# Designing an antibody against an EF-Tu-like domain

How does an antibody grip a surface where flexible, positively charged side chains lie beside hydrophobic strands? Charges need partners to repay the loss of water, while nonpolar patches need a close fit. The target posing this problem is a translation elongation factor EF-Tu-like domain-containing protein from Virgisporangium, possibly just one domain of it.

Target: MRGDHAAIVVGVGLFKRRSQELFSIPEPAAPQSAGFRLVVSDVFVIAQRGTVVTGTVEAGVLAMGARVTIERAGRPPLTAEVAAIEMVRRTVRSAAAGDSIGLLFKGLARGEVTAGDVVRT

Starting antibody Fv: VH: QVQLQQSGPELVRPGVSVKISCKGSGHDFTDYSMHWVRQSHVKSLEWIGVIFPDDDDTNYNQRFKGKATMTVDKSSSTAYLELARLTSEDSAIYYCSRPVSSLTYDLDYWGQGTTLTVSS VL: DIMLTQSPLSLPVSLGDQASISCRSSQGLLSDNGNNDLEWYLQKPGQSPKLLIYKASNRDSGVPDRFSGSGSGTDFILKISRVEAEDLGVYYCFQNPQGPFTFGGGTKLEIK

All structures and binding effects here are computed, not measured. Numbering runs sequentially along each chain, without an antibody numbering scheme. Binder residues are marked VH or VL, and unmarked residues are the target's. Each step is compared with the working design, the best so far.

## VL D32E and VL Y54M

VL Asp32 in CDR-L1 forms a salt bridge with Arg110, and framework VL Tyr54 lies against Arg89. Do glutamate and methionine here sacrifice binding strength?

Yes, predicted strength falls sharply, and the starting design stays. No reliable pose emerges, so a misplaced charge and a missing ring are only possible causes.

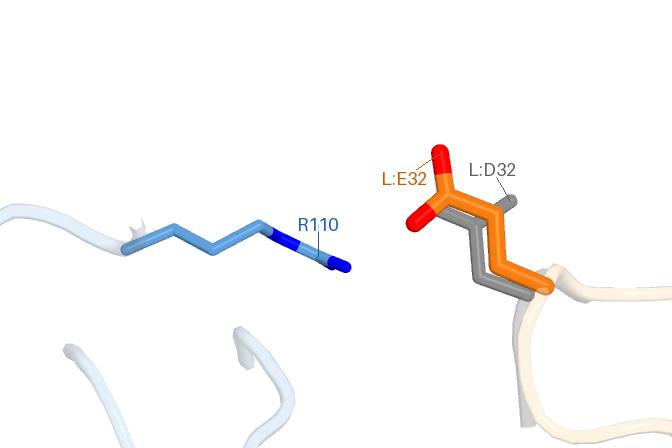
VL D32E near Arg110, with the variant overlaid on the earlier pose; close-ups show old side chains in gray, new ones in orange and target residues in blue. Each close-up shows one of several predicted models, with close polar atoms joined by dashes; the discussion ignores those that don't recur across predictions.

## VH S101I and VH D106N

In CDR-H3, VH Ser101 hydrogen-bonds to Glu86 and touches Arg89, which pairs with VH Asp106. Before ordering these substitutions, consider: do they hurt binding?

Yes, predicted binding suffers badly, and they are dropped. The pose is uncertain, but removing a hydroxyl and a charge plausibly undoes this polar network.

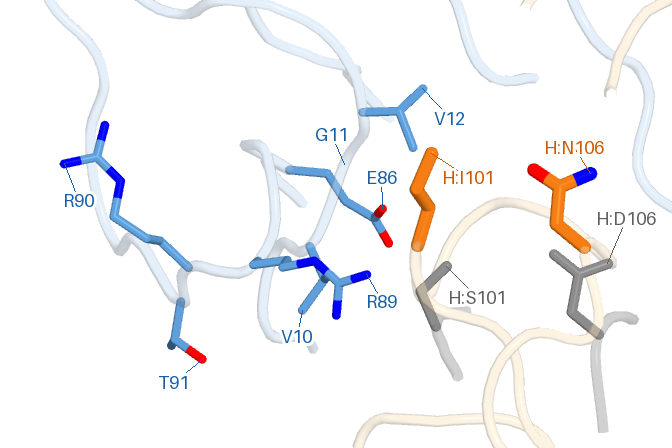
VH S101I and VH D106N near Glu86, Arg89, Arg90 and Thr91.

## VH V100A and VL F101Y

VH Val100 in CDR-H3 grazes Arg89, while VL Phe101 in CDR-L3 has no steady target contact. Would you expect these substitutions to loosen the hold?

They do: the modelled hold is far weaker, with no dependable pose, and neither is kept. The original contacts do not explain the loss.

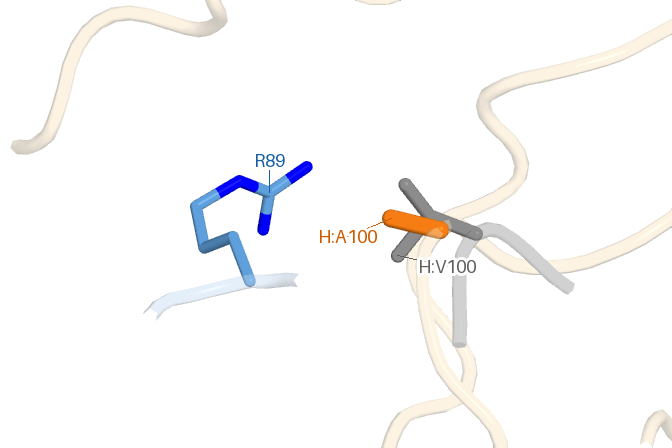
VH V100A beside Arg89.

## VH L103M and VL Y54V

VH Leu103 in CDR-H3 nestles among Ile46, Val52, Glu86 and Leu104, while VL Tyr54 rests on Arg89. Are methionine and valine tolerated?

No, much predicted affinity is lost, and both are discarded. No convincing pose forms. Methionine may fit the strands less well, or the tyrosine ring may be missed, as in the first step.

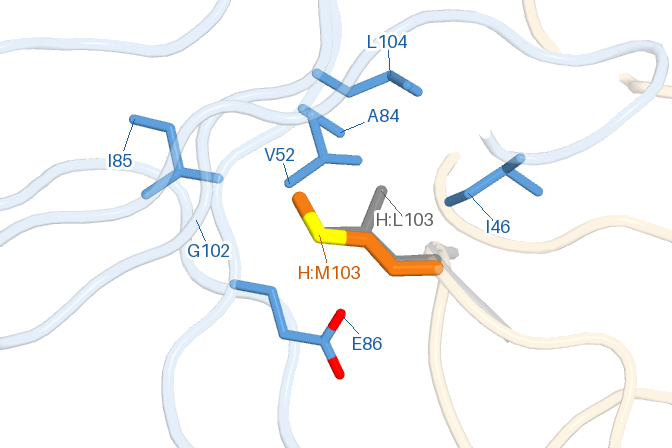
VH L103M among Ile46, Val52, Glu86 and Leu104.

## VH S102E and VL N33F

VH Ser102 in CDR-H3 makes backbone hydrogen bonds with Arg49 and Thr91, and its hydroxyl also bonds to Thr91. VL Asn33 in CDR-L1 touches Phe44. Say whether these larger replacements hurt or help.

They hurt predicted binding greatly and are rejected. Crowding is plausible, though no trustworthy pose confirms it.

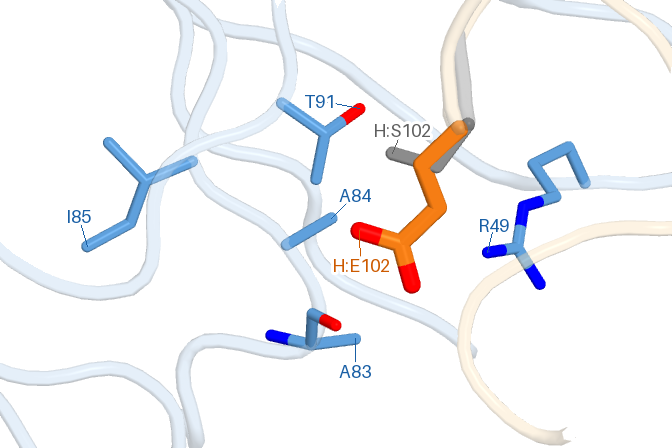
VH S102E near Arg49 and Thr91, with the variant overlaid on the earlier pose.

## VH S101G and VL F101Y

VH Ser101 offers its hydroxyl to Glu86, and VL Phe101 has no regular target partner. Do these substitutions compromise recognition?

Yes, computed recognition is severely compromised, the pose is unresolved, and the starting design remains. Glycine lacks the hydroxyl, but VL F101Y also appeared in an earlier setback and could be responsible.

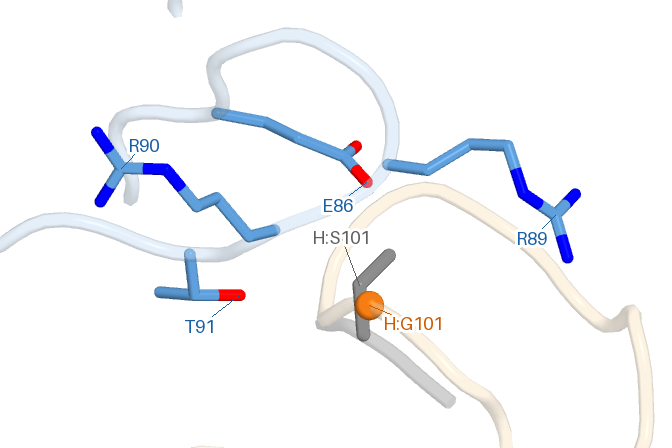
VH S101G near Glu86 and Arg89.

## VH D28E and VH Y105L

VH Asp28 in CDR-H1 pairs with Arg93. VH Tyr105 in CDR-H3 covers Ile46 and hydrogen-bonds to the Ala47 backbone. Does this pair sacrifice strength?

Yes, predicted strength drops, and the pair is set aside. The pose is doubtful, but leucine cannot supply tyrosine's side-chain hydrogen bond.

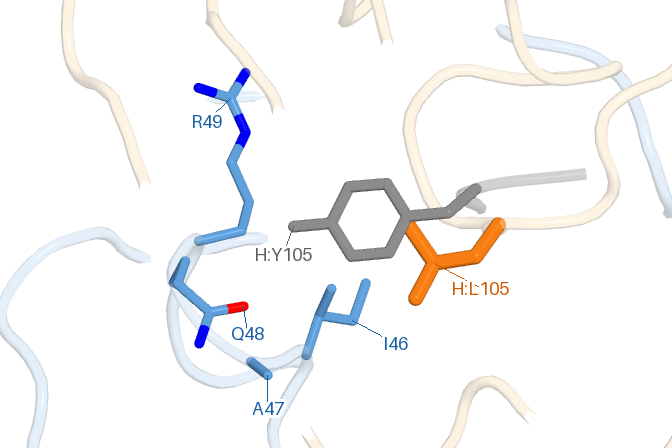
VH Y105L near Ile46 and Ala47.

## VH D28T and VL P97V

VH Asp28 bridges to Arg93, and VL Pro97 in CDR-L3 sits against Ala47. Before placing an order, would you say threonine and valine hurt binding?

No, they help greatly in the prediction, giving a new working design. Both new residues merely brush their old partners, and the pose shifts. VH Ser101 now reaches Arg90, and VL Asp32 packs against Phe44. The VH Ser102 hydroxyl switches from Thr91 to Arg49, which loses its salt bridge to VH Asp54. Better overall seating may explain the gain, though neither substitution can be credited alone.

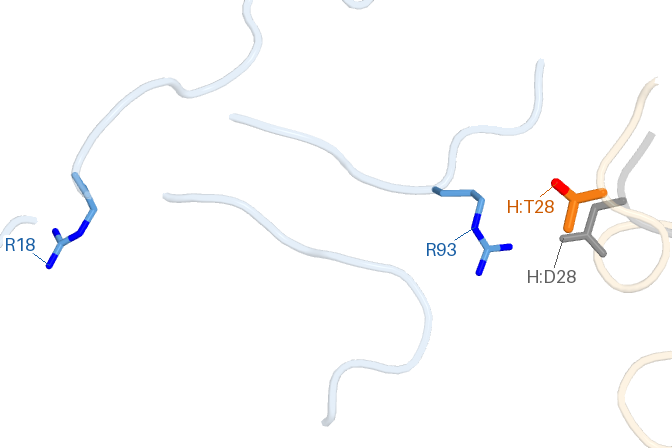
VH D28T near Arg18 and Arg93.

## VH D31L and VL D32E

VH Asp31 in CDR-H1 pairs with Arg93. VL Asp32 now packs against Phe44, Val45 and Arg110, bonding to the Val45 backbone and bridging to Arg110. Would these substitutions loosen the hold?

Yes, the predicted hold loosens greatly, and neither is retained. VH Leu31 gains Met64 packing and a backbone bond with Arg49 but cannot pair with Arg93. VL Glu32 keeps its polar links yet loses its packing. The pose shifts and CDR-H3 loses hydrogen bonds to Arg49 and Glu86, suggesting a poorer overall fit.

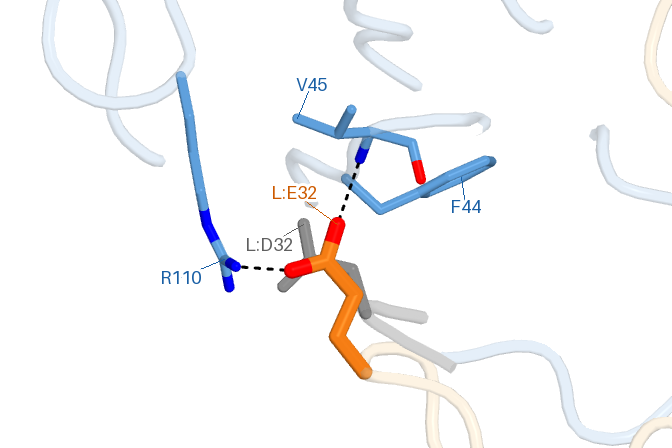
VL D32E beside Phe44, Val45 and Arg110.

## VH F52E and VL G99Q

VH Phe52 in CDR-H2 lies across Gln48 and Arg49, while VL Gly99 in CDR-L3 skims Gln48. Are these polar replacements tolerated?

No, computed affinity declines, and the working design stands. VH Glu52 bridges to Arg49 and VL Gln99 hydrogen-bonds to Gln48, while the VH Ser102 hydroxyl returns from Arg49 to Thr91. The new polar contacts may not repay their desolvation and the lost aromatic packing.

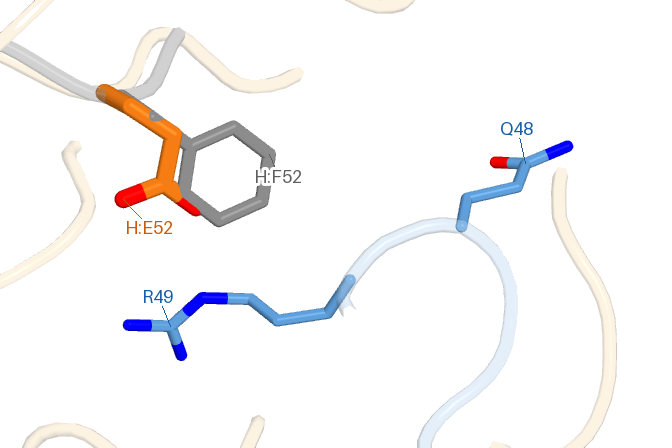
VH F52E beside Gln48 and Arg49.

## VH V100I and VL G99P

VH Val100 now packs against Arg89, and VL Gly99 lightly touches Gln48. Say whether these substitutions hurt or help.

They help predicted binding, and both join the working design. VH Ile100 only grazes Arg89, and VL Pro99 only grazes Ala47, so contacts do not explain the gain. Proline may stiffen its loop, or isoleucine may improve internal packing.

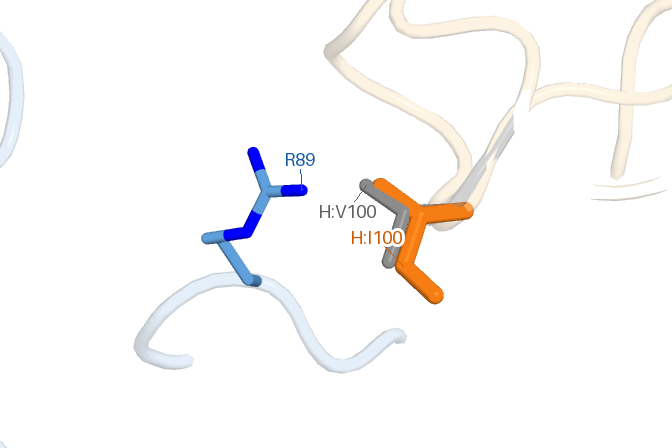
VH V100I beside Arg89.

## VH D31E and VH L103I

VH Asp31 pairs with Arg93. VH Leu103 contacts Ile46, Val52, Glu86 and Leu104, with a backbone bond to Glu86. Do these substitutions compromise recognition?

No, predicted recognition is about the same, and the working design is unchanged. VH Glu31 keeps the salt bridge and adds Met64 and Arg49 contacts. VH Ile103 keeps the packing, while the Glu86 backbone bond passes to VH Ser102, and VH Asp108 pairs with Arg89. Preserved charge and branched bulk probably account for the tolerance.

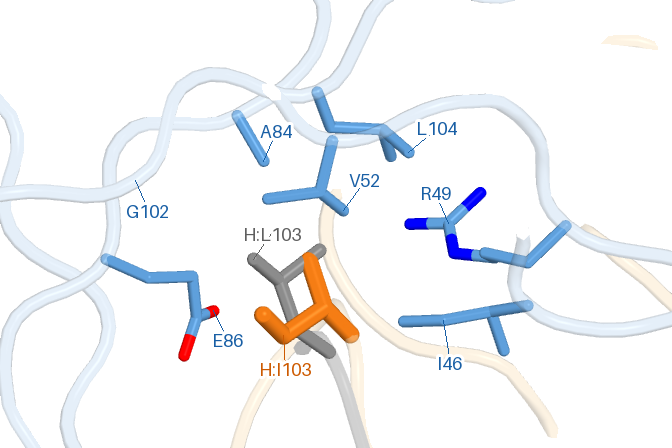
VH L103I among Ile46, Val52, Glu86 and Leu104.

## VH S101T and VL K55R

VH Ser101 bonds to Glu86 and touches Arg89 and Arg90. VL Lys55 in CDR-L2 has no lasting target contact. Do these substitutions sacrifice strength?

Yes, modelled strength falls, and both are left behind. VH Thr101 keeps the Glu86 bond and VL Tyr54 gains one to Arg89, but VH Leu103 loses Ile46, and VL Arg55 sits near Arg89. Charge repulsion or threonine's extra bulk could be the cause.

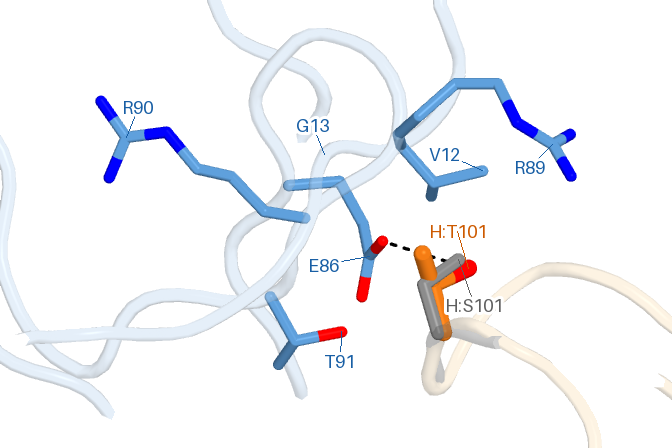
VH S101T near Glu86, Arg89 and Arg90, with the old binder overlaid on the new pose.

## VH Y32Q and VL Q98W

VH Tyr32 in CDR-H1 rests on Thr91, while VL Gln98 in CDR-L3 makes no consistent contact. Before ordering, ask: does this pair hurt binding?

Yes, predicted binding suffers heavily, and the pair is dropped. VL Trp98 reaches Ala47, but VH Gln32 scarcely meets Thr91. VH Ser101 loses Arg89, which gains VH Asp108, and the VH Ser102 hydroxyl trades Arg49 for Thr91. Removing one ring or adding the other may disturb CDR-H3.

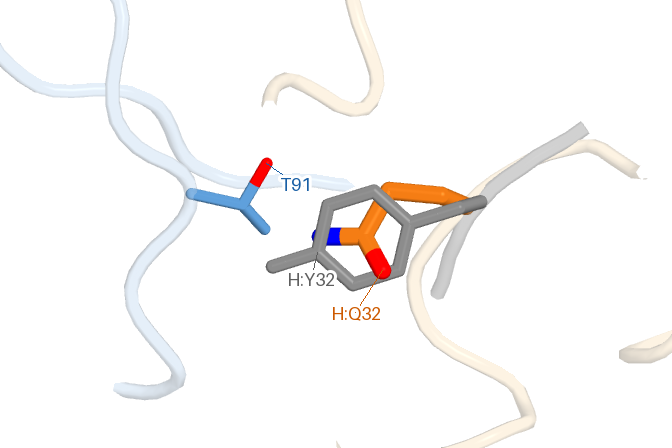
VH Y32Q beside Thr91.

## VH D54E and VL D32N

VH Asp54 in CDR-H2 pairs with Lys106, and VL Asp32 engages Phe44, Val45 and Arg110. Would you expect these substitutions to loosen the hold?

They do, greatly, in the model, and neither is adopted. VH Glu54 keeps its salt bridge. VL Asn32 holds Val45 but loses Phe44 and Arg110, and VH Leu103 loses Val52. The missing charge is a likely contributor.

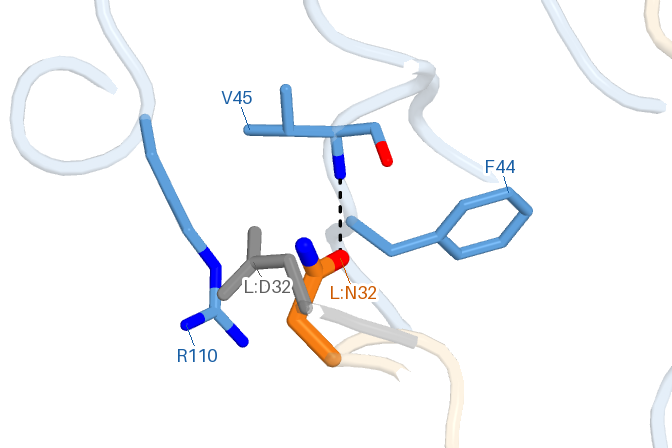
VL D32N near Phe44, Val45 and Arg110.

## What this target wants

The best design carries VH D28T, VH V100I, VL P97V and VL G99P. It is predicted to bind far better than the start, with a confidently modelled interface.

Final design: VH: QVQLQQSGPELVRPGVSVKISCKGSGHTFTDYSMHWVRQSHVKSLEWIGVIFPDDDDTNYNQRFKGKATMTVDKSSSTAYLELARLTSEDSAIYYCSRPISSLTYDLDYWGQGTTLTVSS VL: DIMLTQSPLSLPVSLGDQASISCRSSQGLLSDNGNNDLEWYLQKPGQSPKLLIYKASNRDSGVPDRFSGSGSGTDFILKISRVEAEDLGVYYCFQNVQPPFTFGGGTKLEIK

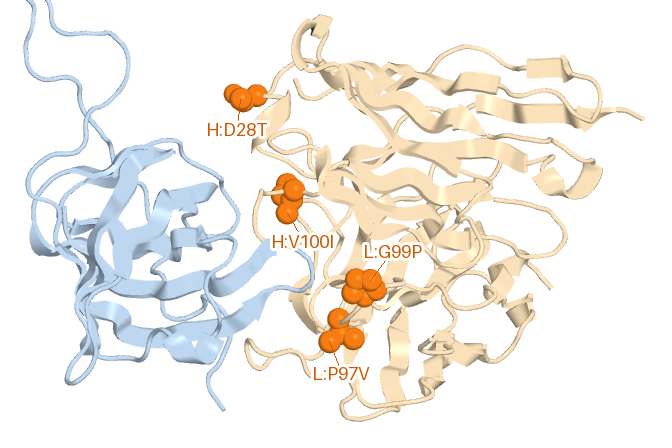
The final complex, with the target pale blue, the binder pale orange and the changed side chains as orange spheres.

Because substitutions came in pairs, preferences at single positions are inferences. The predictions favor a branched hydrophobe at VH 103 against Ile46, Val52 and Leu104, alongside small hydroxyl-bearing serines at VH 101 and 102 for Glu86 and Arg49. They favor aromatic rings at VH 32, VH 52, VH 105 and VL 54, against Thr91, Gln48, Ile46 and Arg89 respectively.

Acids suit the surrounding positive charges: VH 31 for Arg93, VH 54 and 55 for Lys106, VH 106 and VL 60 for Arg89, and specifically aspartate at VL 32 for Arg110. The predictions disfavor stripping those rings, neutralizing the acids at VH 31, VH 106 or VL 32, enlarging the serines, or bringing positive charge near Arg89. An extra salt bridge is no guarantee, since the predicted gains come with substitutions that hardly touch the target.